# Substitutions in a helical minibinder against a cAMP-binding protein

The binder covers a long, mostly helical surface of a Thiomicrorhabdus cAMP-binding protein, from the group that includes the catabolite gene activator and the regulatory subunits of cAMP-dependent protein kinases. This surface mixes hydrophobic patches with polar and charged side chains.

Target sequence: MPATKKIINSVLGQDLSEEECKVLAKVVKTKKLAKGDILFDAGSQDETLYILVSGKLEVLKMLTADKSLSIDILKEGSMTGELSFLDGNPHSMRLVAKKDSEVLMLQRAAFEELIETDSYLTFNVMRSILRYSHKLQRKMNAKYLEMHRMIQNQYTAQY

Starting binder sequence: MSEERRREFRRRFRRELRKIRSQRREVNNLISSGSDPDDVQEASDELEELEDEFLRLFSDFSRSR

This is the structural model for those sequences.
């Protein structure tokens, strides 16, 4: 499948025209992962936005070097790594392929070059990333509130 | 689009992105410290406002294709 169609079918493509996806496709790279491969590890710094084209990625919070907690499983079309791409900070989670997978990679440096040549595309890409990031933050906040309520109910029941 | 306008766009783009990055870090810090959910929500609302302002500020650039 051409990279253009892979972008169109992703959450990133929901805010982009087909022509914009064609331009973006010229600067993304692809990577294939075998089941069990680590896409990126906690603490690594690559300033890269990833789009899962096919397969599944598991999001792991590392508790120790050999113990982890599964936080989420990403489906085809999902973005990941957007916060490292936006912030430049190291990734906070390990991502592991749960089956043979393919990702697209948009490196921050390539995106910065697009600001020079295709400024309105870069605004639309940022709009897509921010909308996605906003949805994720709202889901995290809701989960945090539910966990906080459960803890309070436990303490109240004890007393 | 003029070269001066492109340079102004890039400066504003990066400035507003830095504000968003700083506020997102604040939200995450509040969560990691176990803060009151109301404080987390308030910080998250501020983050949403910064993101909305970013989108409003640069919509004119997008329209000047």
């Amino acid at each position: 499948m051409p990279a253009t169609k892979k972008i169109i079918n992703s959450v990133l493509g929901q805010d982009l025209s087909e022509e914009e996806c064609k331009v973006l496709a010229k600067v993304v790279k692809t990577k294939k992962l075998a089941k069990g491969d680590i896409l990126f590890d906690a603490g690594s710094q690559d300033e890269t936005l990833y789009i899962l084209v096919s397969g599944k990625l598991e999001v792991l919070k590392m508790l120790t070097a050999d113990k982890s907690l599964s936080i989420d499983i990403l489906k085809e079309g999902s973005m990941t790594g957007e916060l490292s791409f936006l912030d430049g900070n190291p990734h906070s989670m390990r991502l592991v392929a749960k089956k043979d997978s393919e990702v697209l990679m948009l490196q921050r440096a390539a995106f910065e070059e697009l600001i020079e040549t295709d400024s309105y595309l870069t605004f639309n890409v940022m709009r897509s990333i921010l909308r996605y990031s906003h949805k994720l933050q709202r889901k995290m906040n809701a989960k945090y509130l539910e966990m906080h309520r459960m803890i309070q109910n436990q303490y109240t029941a004890q007393y | 689009m003029s070269e001066e306008r492109r340079r102004e766009f890039r400066r504003r783009f990066r400035r507003e992105l830095r504000k968003i990055r700083s506020q997102r870090r604040e939200v995450n810090n509040l969560i990691s410290s176990g803060s009151d959910p109301d404080d987390v929500q308030e910080a998250s609302d501020e983050l949403e406002e910064l993101e909305d302002e970013f989108l409003r500020l640069f919509s004119d650039f997008s329209r000047s294709r």

The binder has two helices and 65 residues; every higher residue number below belongs to the target. All structures and outcomes are model predictions, untested by experiment. Each candidate is made from, and compared with, the best design so far, called the working design.

## 1. Arg21Thr

Arg21Thr, in helix 1, makes the binder more likely to bind, by the model, and is kept. Arginine formed a salt bridge and a backbone hydrogen bond with target Asp87. Threonine still hydrogen-bonds to Asp87 and packs against it and Leu86, while binder Arg25 takes up the salt bridge. A short polar side chain may suffice here because a neighbour supplies the charge.

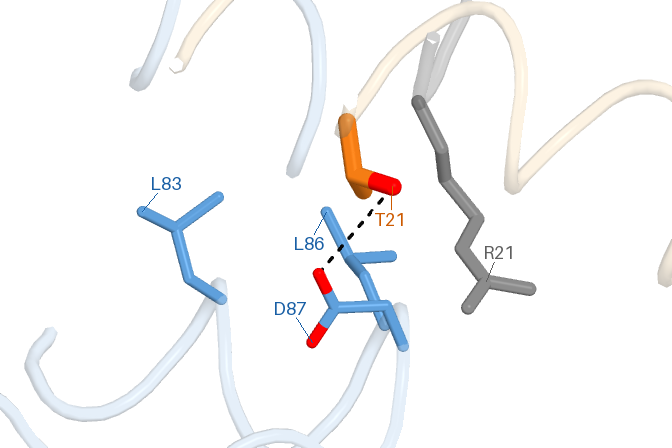
Arg21Thr beside Leu83, Leu86 and Asp87, with the old side chain gray, the new one orange and target residues blue. Each close-up shows one of several predicted models, with close polar atoms joined by dashes; the description keeps to bonds found in a majority of the models.

## 2. Arg24Tyr/Pro37Glu/Phe54Met/Arg65Gln

Arg24Tyr/Pro37Glu/Phe54Met/Arg65Gln lowers the modelled likelihood of binding and is discarded. In helix 2, Glu37 loses proline's contact with target His148, and Met54 gives up packing on Met126 and Leu130. Tyr24 stays against Leu83, but terminal Gln65 drops a hydrogen bond to the Glu116 backbone. Contacts from binder Ser35, Val40 and Ser44 also disappear, so no single loss can be blamed.

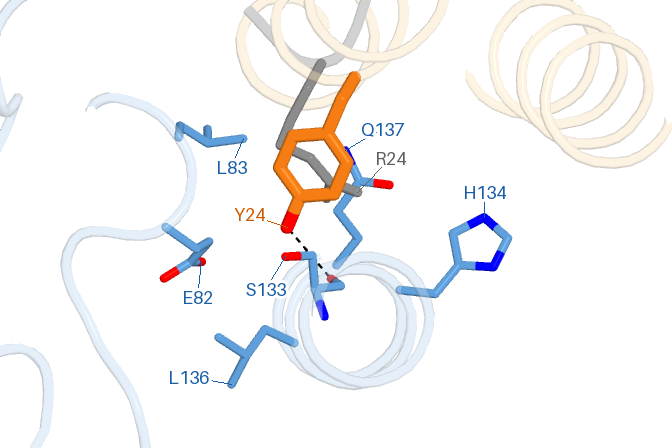
Arg24Tyr with target Leu83, Ser133, His134 and Gln137.

## 3. Ile31Met/Gly34Asp/Phe61Met/Arg63Tyr

With Ile31Met/Gly34Asp/Phe61Met/Arg63Tyr, the binder is about as likely to bind, by the model, and the working design stands. Met31, late in helix 1, adds target Asn141 to isoleucine's contacts with Met140 and Tyr144. However, Asp34 in the connecting loop loses a backbone hydrogen bond to Tyr144, and Met61 loses a marginal contact with Ser119. Tyr63 packs on Tyr120 as arginine did. Gains and losses may cancel.

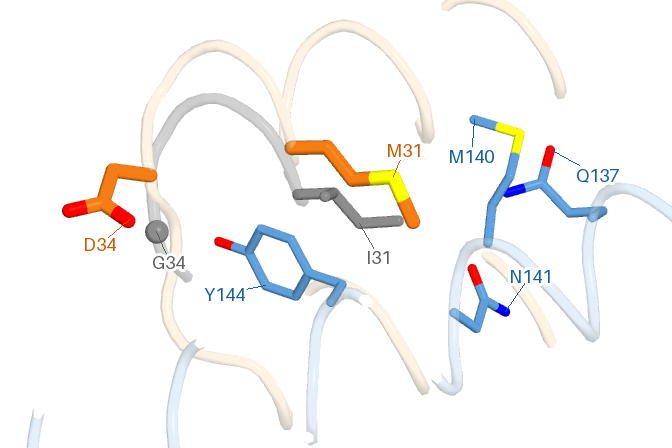
Ile31Met and Gly34Asp near target Met140, Asn141 and Tyr144.

## 4. Arg14Tyr/Ile31Ala/Ser35Asn/Leu55Gly

Arg14Tyr/Ile31Ala/Ser35Asn/Leu55Gly is far less likely to bind, by the model, and is dropped. The binder cannot be placed reliably, so only the former contacts are known. Arg14 paired with target Glu112, Ile31 and Ser35 engaged Tyr144, and Leu55 packed on Phe123, Arg127 and Leu130. Shrinking two hydrophobic side chains plausibly costs packing, and glycine may destabilize helix 2.

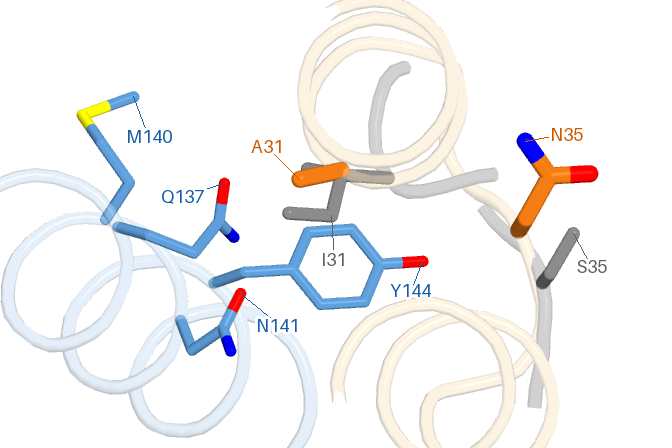
Ile31Ala and Ser35Asn with target Met140, Asn141 and Tyr144.

## 5. Ile31Met/Phe54Leu

Ile31Met/Phe54Leu makes binding far more likely in the model and becomes the working design. The longer, flexible methionine again spans target Met140, Asn141 and Tyr144. Leu54 only grazes Met126 and Leu130, where phenylalanine packed, while binder Glu51 gains contacts with Leu130 and Ser133. The smaller leucine may let helix 2 settle differently, but neither substitution is tested alone.

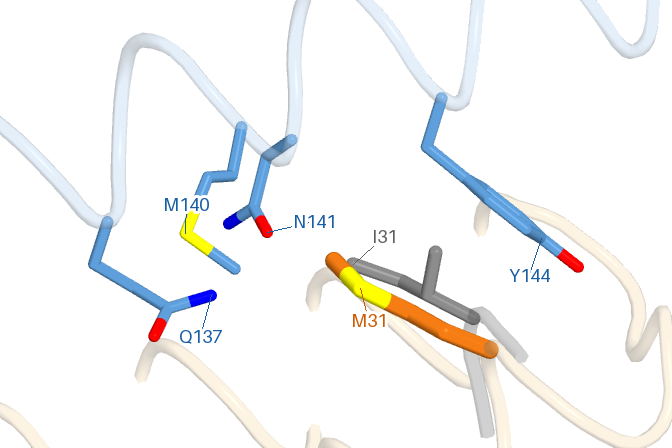
Ile31Met against target Gln137, Met140, Asn141 and Tyr144.

## 6. Glu48Asp/Glu51Asp

The model rates Glu48Asp/Glu51Asp less likely to bind, and it is set aside. Both helix 2 residues keep their charge but shorten. Asp48 retains the salt bridge to target Arg138 without packing on His134; Asp51 keeps only a hydrogen bond to His134, losing Leu130 and Ser133. The binder shifts, and its Phe9 and Phe13 leave Ile115. Reach seems to matter here.

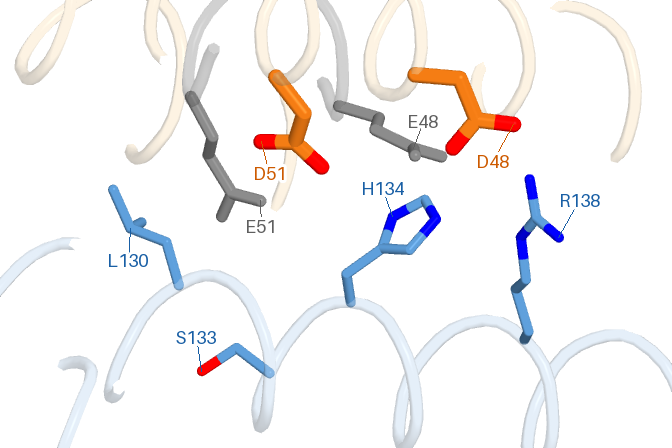
Glu48Asp and Glu51Asp facing target Leu130, Ser133, His134 and Arg138.

## 7. Glu51Arg

Glu51Arg alone leaves the binder far less likely to bind, by the model, and is not kept. Arginine still packs on target Leu130 and His134 but lacks glutamate's hydrogen bonds to Ser133 and His134. The binder again shifts, pulling its Phe9 and Phe13 off Ile115. In this sequence, the charge reversal appears to disturb packing well beyond its own site.

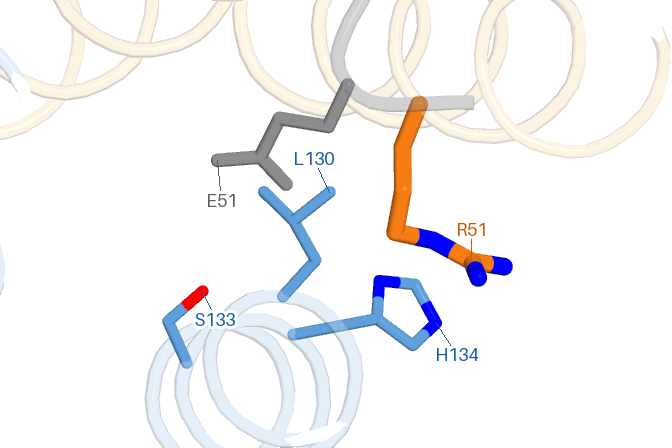
Glu51Arg beside target Leu130, Ser133 and His134.

## 8. Arg24Ile/Arg25Leu/Gly34Leu/Val40Tyr

Binding is predicted to be far less likely with Arg24Ile/Arg25Leu/Gly34Leu/Val40Tyr, which is rejected. No dependable arrangement of the complex emerges. Arg24 had packed on target Leu83 and formed a salt bridge with Asp87, while Arg25 brushed Asn89. Removing both charges from helix 1 could be costly, as could crowding Tyr144 with larger residues at binder positions 34 and 40.

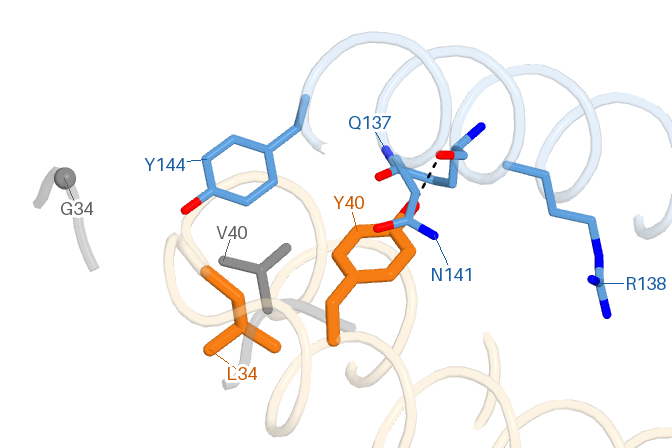
Gly34Leu and Val40Tyr near target Asn141 and Tyr144.

## 9. Met31Ile/Ser44Ala

Met31Ile/Ser44Ala is far less likely to bind, by the model, so the working design is unchanged. Isoleucine keeps target Tyr144 but loses Met140 and Asn141. Ala44, in helix 2, lacks the hydroxyl that hydrogen-bonded to Asn141. Weakening both contacts with this asparagine may explain the drop, although binder Glu51 also loses its bond to Ser133.

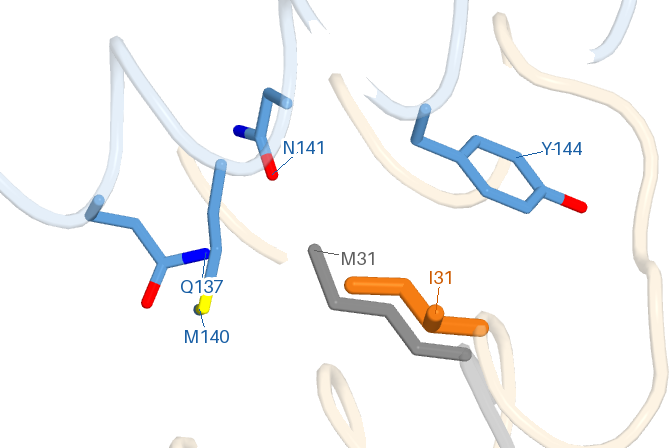
Met31Ile with target Met140, Asn141 and Tyr144.

## 10. Glu48Gln

Glu48Gln leaves the modelled chance of binding about the same and is not adopted. Glutamine preserves the length of this helix 2 side chain and its packing on target His134, but forgoes the salt bridge to Arg138. That charge pair therefore appears dispensable.

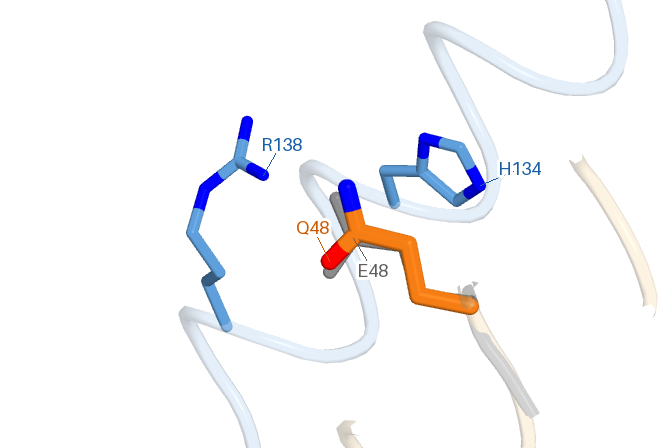
Glu48Gln beside target His134 and Arg138.

## 11. Glu48Gln/Glu51Arg/Ser59Arg/Ser62Ala

Glu48Gln/Glu51Arg/Ser59Arg/Ser62Ala is more likely to bind, by the model, and all four substitutions carry forward. Along helix 2, Gln48 stays on target His134, and Arg51 packs on Leu130 and Ser133 without glutamate's hydrogen bonds. Arg59 and Ala62 retain the serines' contacts with Phe123 and with Ser119 and Tyr120, respectively. Binder Leu54 now packs on Leu130. Arg51 fared poorly alone, so its effect seems to depend on its companions; the contacts do not show how.

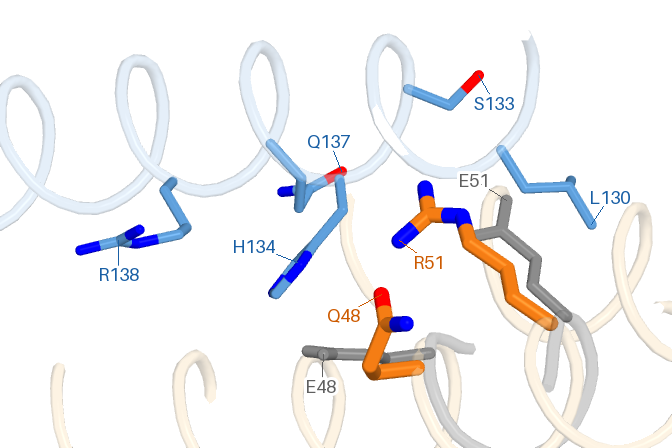
Glu48Gln and Glu51Arg with target Leu130, Ser133, His134 and Arg138.

## 12. Arg65Asn

With Arg65Asn, binding is about equally likely in the model, and the working design stays. The binder's last residue exchanges a hydrogen bond to the backbone of target Glu116 for a glancing contact with Ser119. A bond at a potentially mobile chain end may contribute little.

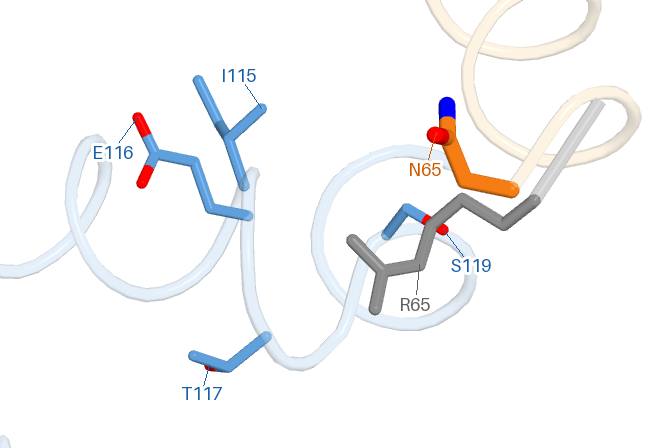
Arg65Asn near target Glu116 and Ser119.

## 13. Val40Ile/Arg65His

Val40Ile/Arg65His is neither more nor less likely to bind, by the model, and is not retained. Ile40, early in helix 2, packs on target Tyr144 as valine did, suggesting room for one extra carbon. His65 loses the Glu116 backbone bond and only skims Ser119.

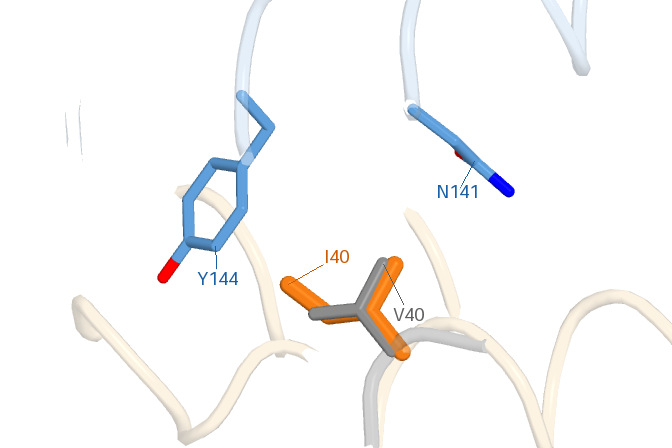
Val40Ile beside target Asn141 and Tyr144.

## 14. Glu4Ala/Met31Ile/Ser35Ala/Gln48Tyr

Glu4Ala/Met31Ile/Ser35Ala/Gln48Tyr makes the binder less likely to bind, by the model, and is discarded. Binder position 4 has no stable target contact either way, and Ala35 preserves the loop's backbone bond to Tyr144. Tyr48 packs on Gln137 as well as His134. Ile31 again fails to reach Asn141, a plausible cause that this combination cannot isolate.

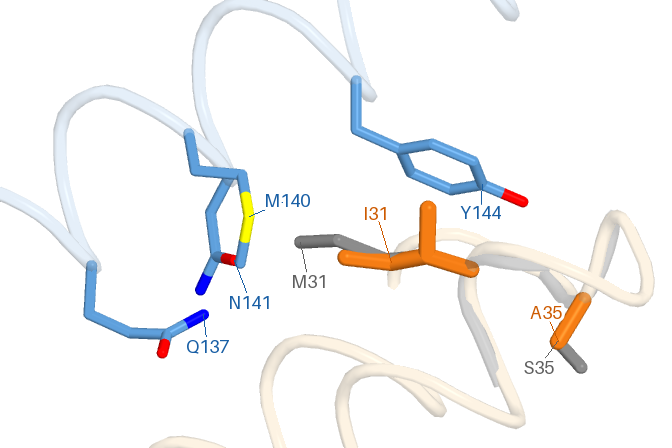
Met31Ile and Ser35Ala with target Met140, Asn141 and Tyr144.

## 15. Asn28Phe/Met31Arg

The predicted likelihood of binding holds roughly steady with Asn28Phe/Met31Arg, and the working design remains. In helix 1, Phe28 loses asparagine's faint contact with target Met140. Arg31 also leaves Met140, but packs on Tyr144 and hydrogen-bonds to Asn141. A long side chain reaching both residues may matter more here than hydrophobicity.

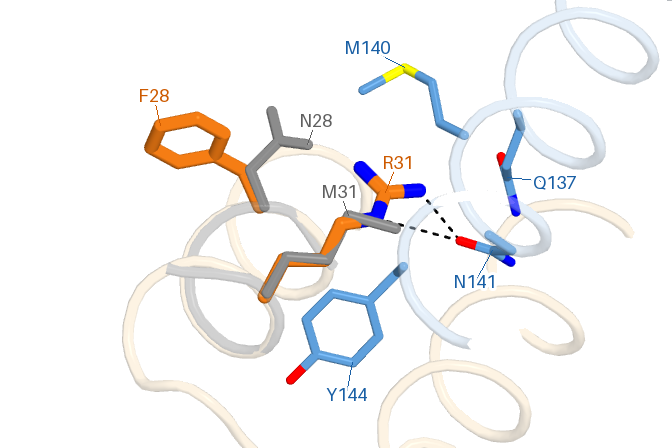
Asn28Phe and Met31Arg near target Met140, Asn141 and Tyr144.

## 16. Leu17Ile/Asp52Met/Arg65Ser

Leu17Ile/Asp52Met/Arg65Ser is more likely to bind, by the model, and is adopted. Ile17, in helix 1, extends leucine's packing on target Leu86 to Asp87, and binder Arg51 gains His134. Position 52 makes no lasting target contact before or after, though methionine generally suits a helix better than aspartate. Ser65 gives up the Glu116 backbone bond. The credit cannot be divided among the three.

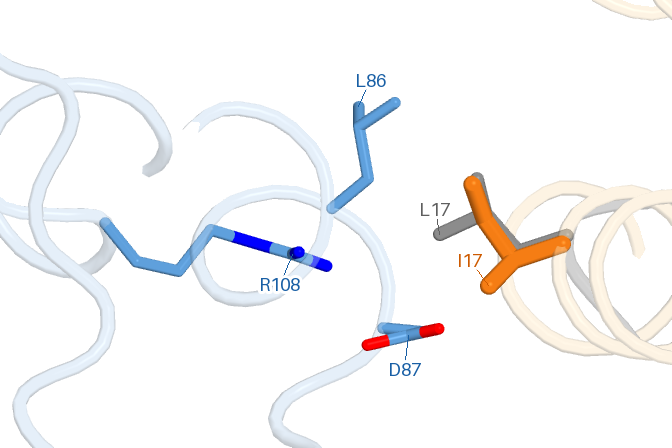
Leu17Ile with target Leu86, Asp87 and Arg108.

## The final design and what the target favors

Candidate 16 is the best overall. By the model, it is far more likely to bind than the starting design, and its interface is predicted with confidence.

Final binder sequence: MSEERRREFRRRFRREIRKITSQRREVNNLMSSGSDPDDVQEASDELQELRMELLRLFRDFARSS

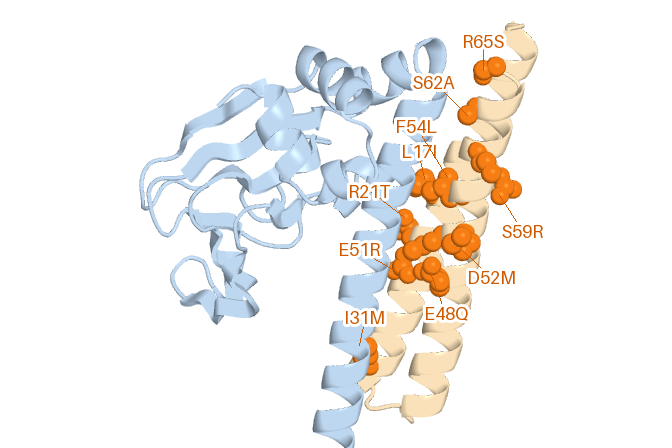
The final complex, with the target pale blue, the binder pale orange and side chains that differ from the start as orange spheres.

The predictions favor hydrophobic coverage of target Ile115, Phe123, Met126 and Leu130, supplied by binder Phe9, Phe13, Leu54, Leu55, Phe58 and Phe61. Beside this patch, binder Arg6 and Arg10 pair with Glu116. Target Leu86 and Asp87 suit a mixed group: aliphatic Ile17, a small hydrogen-bonding Thr21 and positively charged Arg24.

At the other end, target Asn141 and Tyr144 favor a long residue at binder position 31, methionine or possibly arginine, supported by the Ser44 hydroxyl, Pro37, and valine or isoleucine at 40. Around target His134, binder positions 48 and 51 seem to need reach, while the charge at 48 is optional. The binder's last residue tolerates varied polar side chains.

The predictions argue against shortening both 48 and 51 to aspartate, introducing Arg51 alone, or weakening both contacts with Asn141. Glycine at 55, loss of the arginines at 24 and 25, and bulky residues at 34 and 40 also warrant caution, although these appear only in combinations whose individual effects remain unresolved.